A minibinder against the nucleoid-associated protein MESMUL_09060

A tyrosine on a short helical turn marks one end of the binding site on MESMUL_09060, a nucleoid-associated protein from Sutterellaceae. Beside it run an exposed strand edge and a helix with both hydrophobic and charged side chains.

Target sequence, possibly one domain of the protein: MRGNINSLMAQAAKMQQNLQRLQSELANVEVTGEAGSGAVKVTMTCKYVCKQIQIDPSLYDEDRDMIEDLVTAAVNAALKEVERTTQERMKVATAGMPLPPGMRF

Starting binder: MSRDERIDRKLRELAERYQRAFAEEFRLKDVEIRVEREGDRFSLEIRLHVPGNPALARALVKLLATDVAAETVRIMREGRR

Here is the predicted structure of the unmutated complex.
Amino acid sequence: MRGNINSLMAQAAKMQQNLQRLQSELANVEVTGEAGSGAVKVTMTCKYVCKQIQIDPSLYDEDRDMIEDLVTAAVNAALKEVERTTQERMKVATAGMPLPPGMRF
Amino acid sequence: MSRDERIDRKLRELAERYQRAFAEEFRLKDVEIRVEREGDRFSLEIRLHVPGNPALARALVKLLATDVAAETVRIMREGRR
Repeated sequence: MRGNINSLMAQAAKMQQNLQRLQSELANVEVTGEAGSGAVKVTMTCKYVCKQIQIDPSLYDEDRDMIEDLVTAAVNAALKEVERTTQERMKVATAGMPLPPGMRF
Repeated sequence: MSRDERIDRKLRELAERYQRAFAEEFRLKDVEIRVEREGDRFSLEIRLHVPGNPALARALVKLLATDVAAETVRIMREGRR
């Protein structure tokens, strides 16, 4: 039984459609990063929209460097969750087939 | 103008300055920064549209979040005095 080029093209189109849908879904997937025992909380979408940064007012009297360090740490934690979540969603969307290492959203 | 109105104006001006600066520097069409205050608390939203370049989007959101949040805290702190 020989391969069918139409079947291959249909499979490729379905994969492209799944990846395009994933791109759209990632815009609505939210993750959270925290720092300072929860005194700074960052909520971010997997397309890097920062939906909310909340800072406990008890930190307002701290040095600017302390504020910047805690916000940076919370943002980094959120960005790490974006990467983890994106990879998990990609794995499902591609039926577990690995993507080339240079393929990113 | 009340103290709260003065603080809210400063936060709005902060957001607009950062929006303009980043849109011009990185040639972005859609940079939206919103700071909403409720009492002594605030919520900061940053929206960037950086098509086809997730590494740049990641770097810019981190830079903006850090600077704008620190400036917002400064304005909130000064408003209590």

All structures and outcomes described here were computed, and none was measured.

The binder's second strand paired with the target's strand at Cys50 and Ile53, while its second helix stretched from the target's Tyr48 to that tyrosine, Tyr60. Each mutant was made from the working design, the best so far, and compared with it. Mutations always refer to the binder.

1. Leu44Arg with Glu71Asn was a far poorer predicted binder, with no reliable pose. Leu44, on the second strand, had lain against target Ile53 and hydrogen-bonded to its backbone, while helical Glu71 formed a salt bridge with target Arg64. Either a charge among hydrophobic groups or the loss of the ion pair could have been responsible.

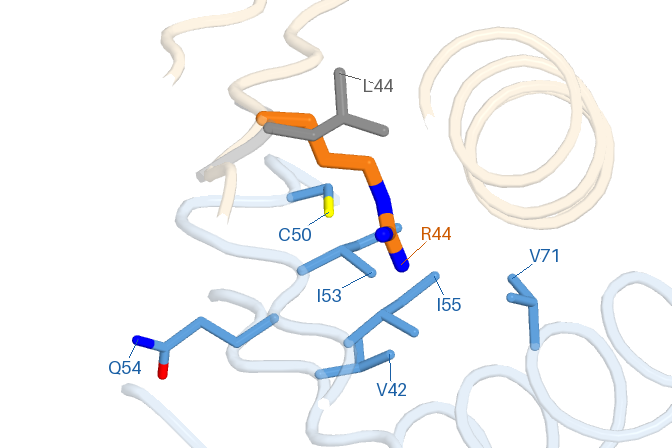
Leu44Arg overlaid on the earlier pose near target Ile53 and Ile55, with the old side chain gray, the new one orange and target residues blue. Each close-up shows one of several predicted models, with close polar atoms joined by dashes; some don't hold up in repeat predictions, and the text doesn't count them.

2. Lys62Arg and Val73His, both in the second helix, were strongly disfavored by the calculation, which found no convincing complex. Lys62 had touched target Val75 and hydrogen-bonded to Asn76. Val73 had nestled among the target's Ile55, Tyr60 and Ile67, where a larger, polar ring plausibly fitted badly, though neither mutation was tested alone.

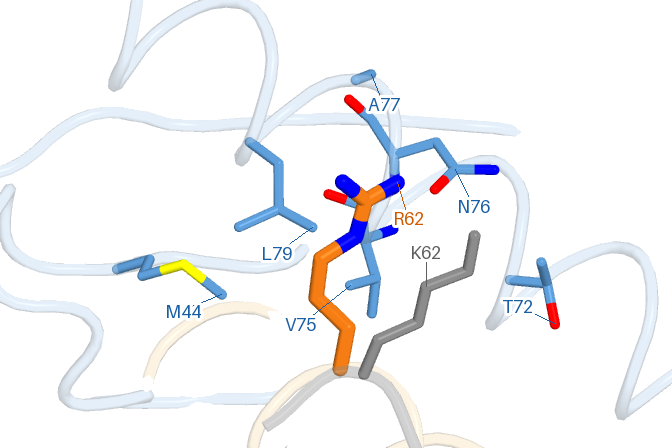
Lys62Arg overlaid on the earlier pose near target Val75 and Asn76.

3. Ala65Gly ranked far lower and left the binder's placement uncertain. Ala65 had only grazed the target's Ile53, Val71 and Val75, so lost contact explained little. Glycine may have loosened the second helix or left a small cavity.

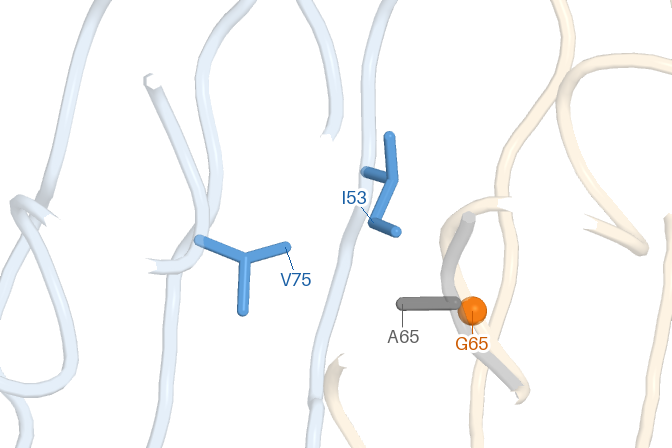
Ala65Gly overlaid on the earlier pose near target Ile53 and Val75.

4. Arg41Phe with Ser43Val was predicted to bind much more weakly, without a dependable pose. On the second strand, Arg41 had rested against target Pro57 and Ser43 had hydrogen-bonded to target Gln52. Valine cannot make that side-chain bond, and this face of the strand may prefer polar residues.

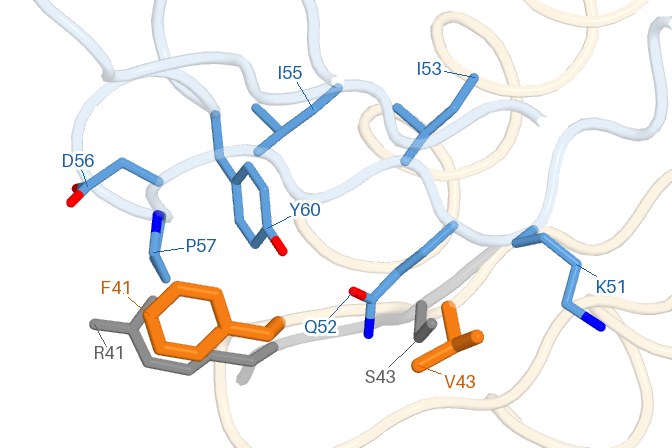
Arg41Phe and Ser43Val overlaid on the earlier pose near target Gln52 and Pro57.

5. Ala57Glu, Ala65Gly and Thr66Val together were predicted to diminish binding greatly, and no clear interface emerged. Along the second helix, Ala57 had touched target Tyr48, and Thr66 had contacted target Glu68 and hydrogen-bonded to Thr72. Since Ala65Gly alone had done comparable damage, the result said little about its companions.

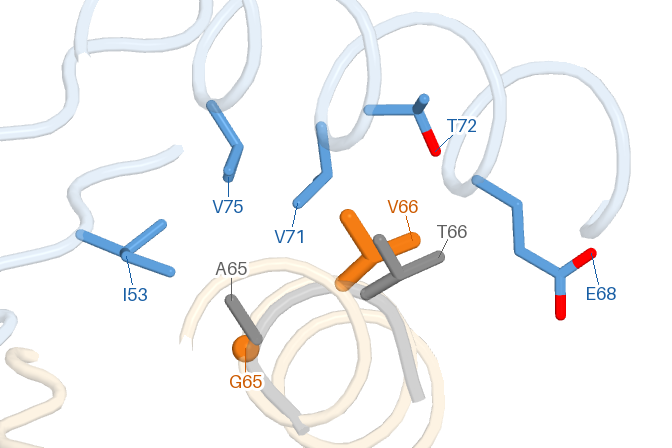
Thr66Val and Ala65Gly overlaid on the earlier pose near target Glu68, Thr72 and Val75.

6. Asp40Leu with Arg58Trp ranked much lower, with no trustworthy docking. Asp40, in the loop before the second strand, had touched target Pro57 and made a backbone hydrogen bond to Tyr60. Helical Arg58 had lain against the target's Tyr48 and Leu79. Leucine may have altered the turn, or the rigid indole may have crowded the helix.

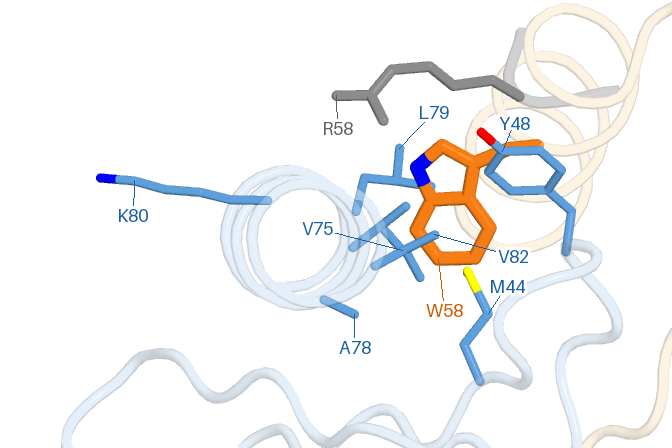
Arg58Trp overlaid on the earlier pose near target Tyr48 and Leu79.

7. Lys10Glu with Val35Ile was a better predicted binder and became the working design. Neither position, in the first helix and first strand respectively, touched the target consistently before or after. The contacts offered no explanation, though an effect on the binder's own fold or charge was possible.

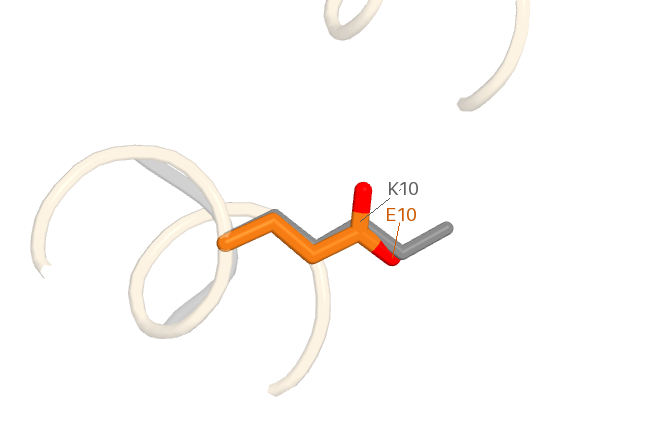
Lys10Glu, with no target residue close enough to be drawn.

8. Leu44Ile, Arg58Met and Glu71Tyr together ranked lower and were dropped. Ile44 preserved the backbone pairing and packing with target Ile53. Met58 still lay against the target's Tyr48 and Leu79 but lacked the hydrogen bond to Tyr48 that Arg58 made in the working design, and Tyr71 lost hold of target Arg64. These polar losses probably outweighed a new salt bridge from binder Arg41 to target Asp56 and new packing of binder Pro54 on Tyr48.

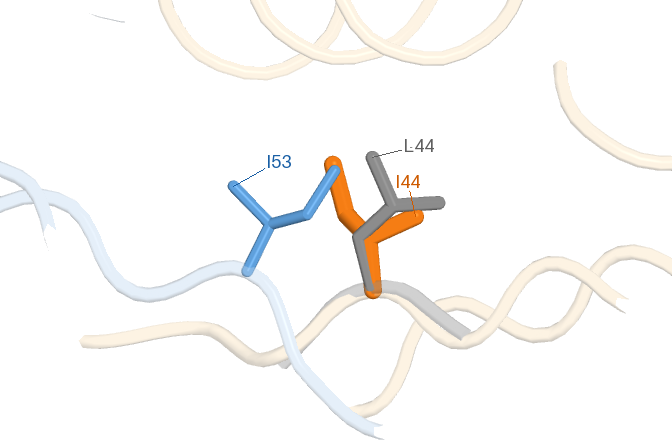
Leu44Ile beside target Ile53.

9. Asp40Leu with Ala69Met was heavily disfavored by the calculation and gave no settled pose. The loop mutation again replaced the residue beside the target's Pro57 and Tyr60. Helical Ala69 had sat against target Val71, where methionine may have lacked room, but the two effects could not be separated.

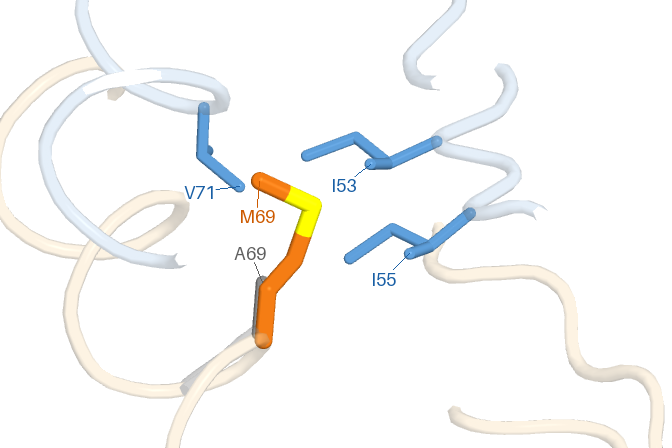
Ala69Met overlaid on the earlier pose near target Ile53, Ile55 and Val71.

10. Phe42Tyr was predicted to bind far more weakly, and the complex was no longer well defined. Phe42 had reached from the second strand to the target's Ile55 and Tyr60. Only a hydroxyl was added, suggesting that this niche had no space or hydrogen-bonding partner for it.

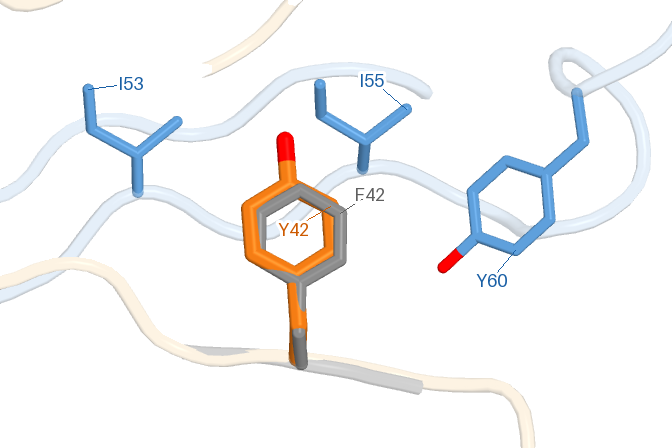
Phe42Tyr overlaid on the earlier pose near target Ile55 and Tyr60.

11. Phe42Trp with Glu45Gln was a much poorer predicted binder, again lacking a credible pose. Tryptophan, like tyrosine, may have been too large or polar for the niche at target Ile55 and Tyr60. Glutamine also removed the negative charge from Glu45, a strand residue that had lain against target Lys51.

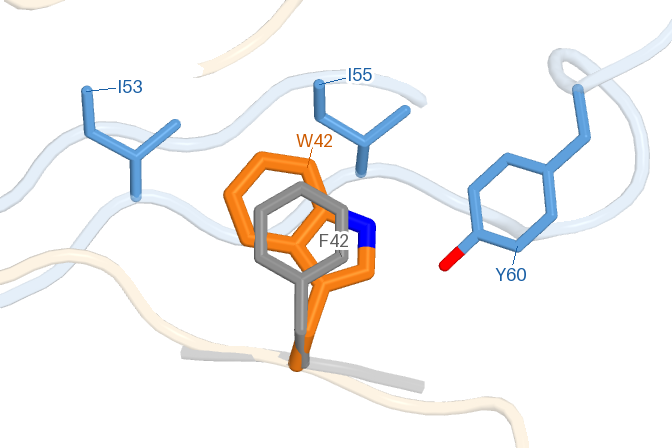
Phe42Trp overlaid on the earlier pose near target Ile55 and Tyr60.

12. Arg41Asp with Glu45Ile ranked far lower and could not be docked with confidence. Arg41 had lain on target Pro57, and aspartate would bring a negative charge near target Asp56. Isoleucine would remove the complementary charge beside target Lys51. Either could have spoiled the fit along the strand.

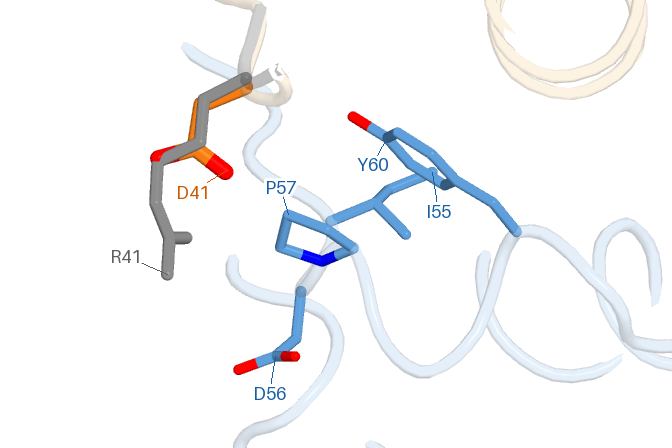
Arg41Asp overlaid on the earlier pose near target Asp56 and Pro57.

13. Ser43Asn, Pro54Lys and Ala69Leu together were predicted to diminish binding sharply, leaving the pose unresolved. Ser43 had hydrogen-bonded to target Gln52, Pro54 at the start of the second helix had brushed target Tyr48, and Ala69 had touched target Val71. Crowding at position 69 would fit both this mutant and the methionine one, although neither isolated it.

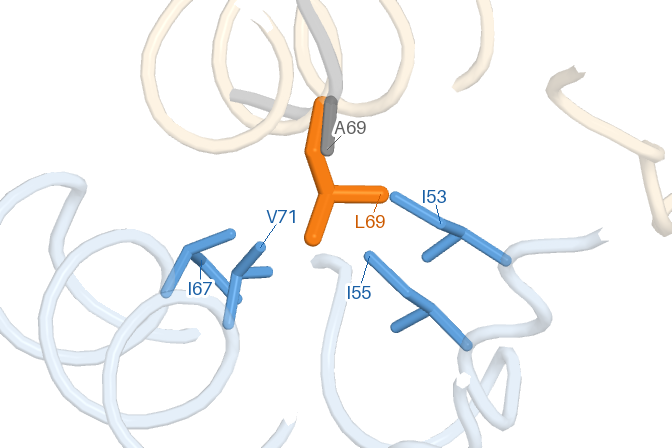
Ala69Leu overlaid on the earlier pose near target Ile67 and Val71.

14. Thr66Val was predicted to boost binding and was carried forward. Valine gave up threonine's hydrogen bond to target Thr72 but packed against Glu68, Val71 and Thr72, while binder Lys62 gained contact with target Leu79. With nearly the same shape and a methyl in place of the hydroxyl, it apparently suited this partly hydrophobic stretch of target helix. In mutant 5, the glycine had probably masked this benefit.

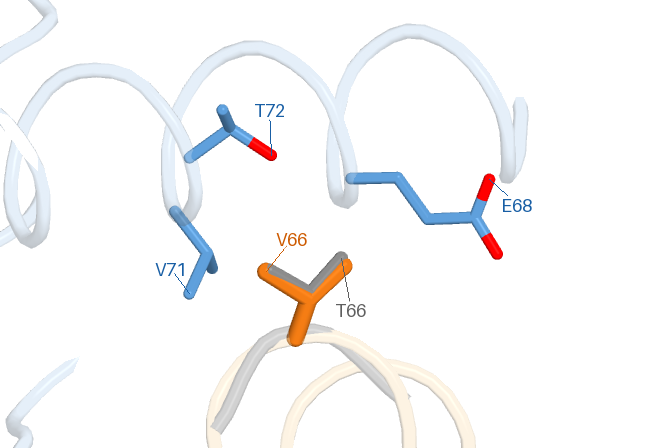
Thr66Val beside target Glu68, Val71 and Thr72.

15. Phe22Tyr, Ala57Glu and Lys62Leu together were favored by the calculation, giving a new working design. Position 22, in the first helix, stayed clear of the target, and Glu57 touched target Tyr48 as alanine had. Leu62 packed on the target's Thr72 and Val75, giving up lysine's contact with Leu79 and hydrogen bond to Asn76. Binder Val61 also stopped packing on target Met44, as did binder Arg77 on Tyr60. Leucine may have extended the hydrophobic patch around Val66, but the credit belonged to the set.

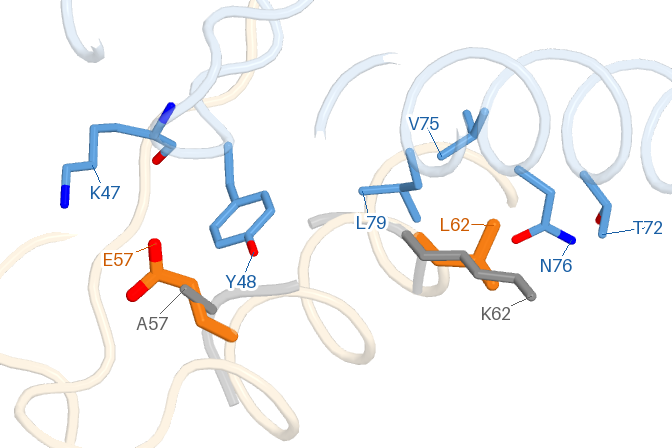
Lys62Leu and Ala57Glu near target Tyr48, Thr72 and Val75.

16. Glu45Met, Ala65Arg and Glu71Asp together ranked much lower, with no reliable interface. Methionine removed the charge beside target Lys51, and the shorter aspartate might not have reached target Arg64. Arginine put a long, charged chain where alanine had just brushed the target's Ile53, Val71 and Val75, a plausible but unisolated cause.

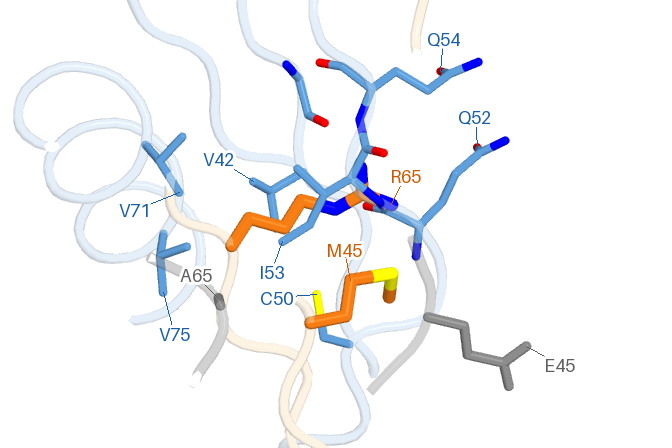
Ala65Arg and Glu45Met overlaid on the earlier pose near target Gln52, Ile53 and Val75.

17. Leu44Met with Glu45Asp was predicted to bind much more weakly, and the binder shifted. Instead of meeting Ile53 and Lys51, these strand positions faced the target's C-terminal tail, with Met44 against Met103 and Asp45 grazing Arg104. The binder also lost Ser43's bond to target Gln52 and the hold of Glu57 and Arg58 on Tyr48. The paired strand seemed sensitive even to conservative changes.

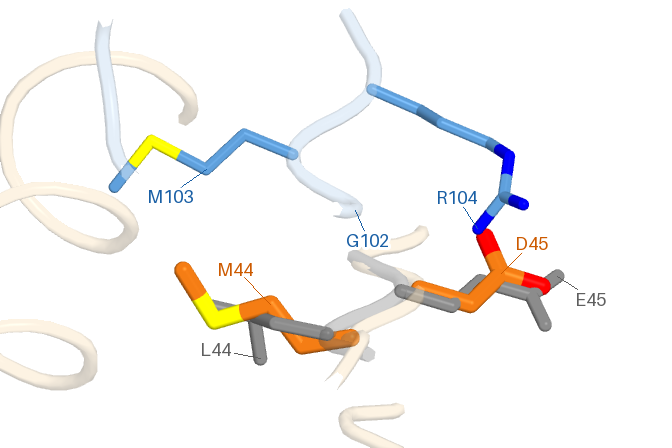
Leu44Met and Glu45Asp near target Met103 and Arg104, with the old binder overlaid on the new pose.

18. Arg77Tyr was strongly disfavored by the calculation and yielded no secure pose. Arg77, near the end of the second helix, had hydrogen-bonded to the backbone of target Tyr60. Tyrosine probably could not reproduce that bond, and it removed a positive charge near the target's acidic Asp61 and Glu62.

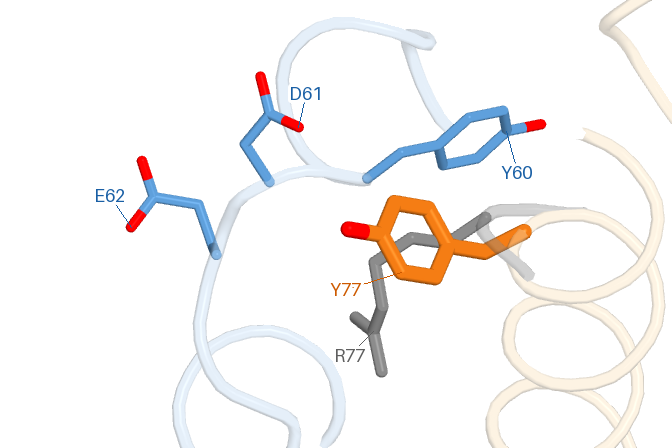
Arg77Tyr near target Tyr60, Asp61 and Glu62.

The best design overall was mutant 15, which carried Lys10Glu, Phe22Tyr, Val35Ile, Ala57Glu, Lys62Leu and Thr66Val. It ranked far higher than the starting binder and had a confidently predicted interface.

Final binder: MSRDERIDRELRELAERYQRAYAEEFRLKDVEIRIEREGDRFSLEIRLHVPGNPALERALVLLLAVDVAAETVRIMREGRR

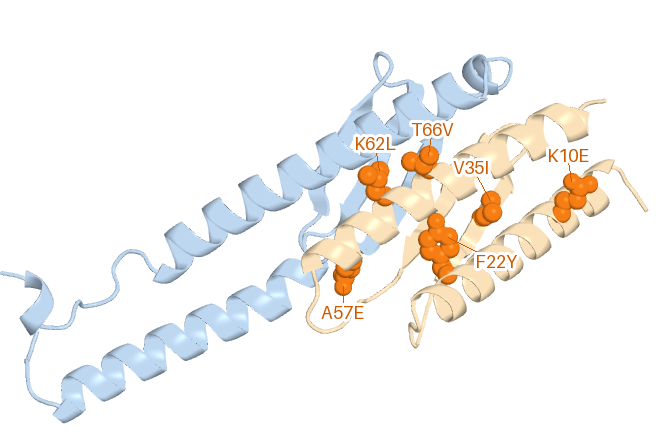
The final complex, with the target pale blue, the binder pale orange and side chains that differ from the start as orange spheres.

Against this target, the predictions favored a strand paired through binder Leu44 and Ile46 with target Ile53 and Cys50, and phenylalanine at 42 against target Ile55 and Tyr60. On the binder's helix they favored compact nonpolar side chains: valine at 66, alanine at 65 and, with less direct evidence, Leu62, Ala69 and Val73. Around this core they favored keeping binder Arg77 at the backbone of target Tyr60 and, judging from combined mutations, Ser43 at Gln52, Glu45 at Lys51, Arg58 at Tyr48 and Glu71 at Arg64. They disfavored glycine at 65, tyrosine at 42 or 77, and combinations that put bulk or charge into the hydrophobic core or stripped away its polar rim.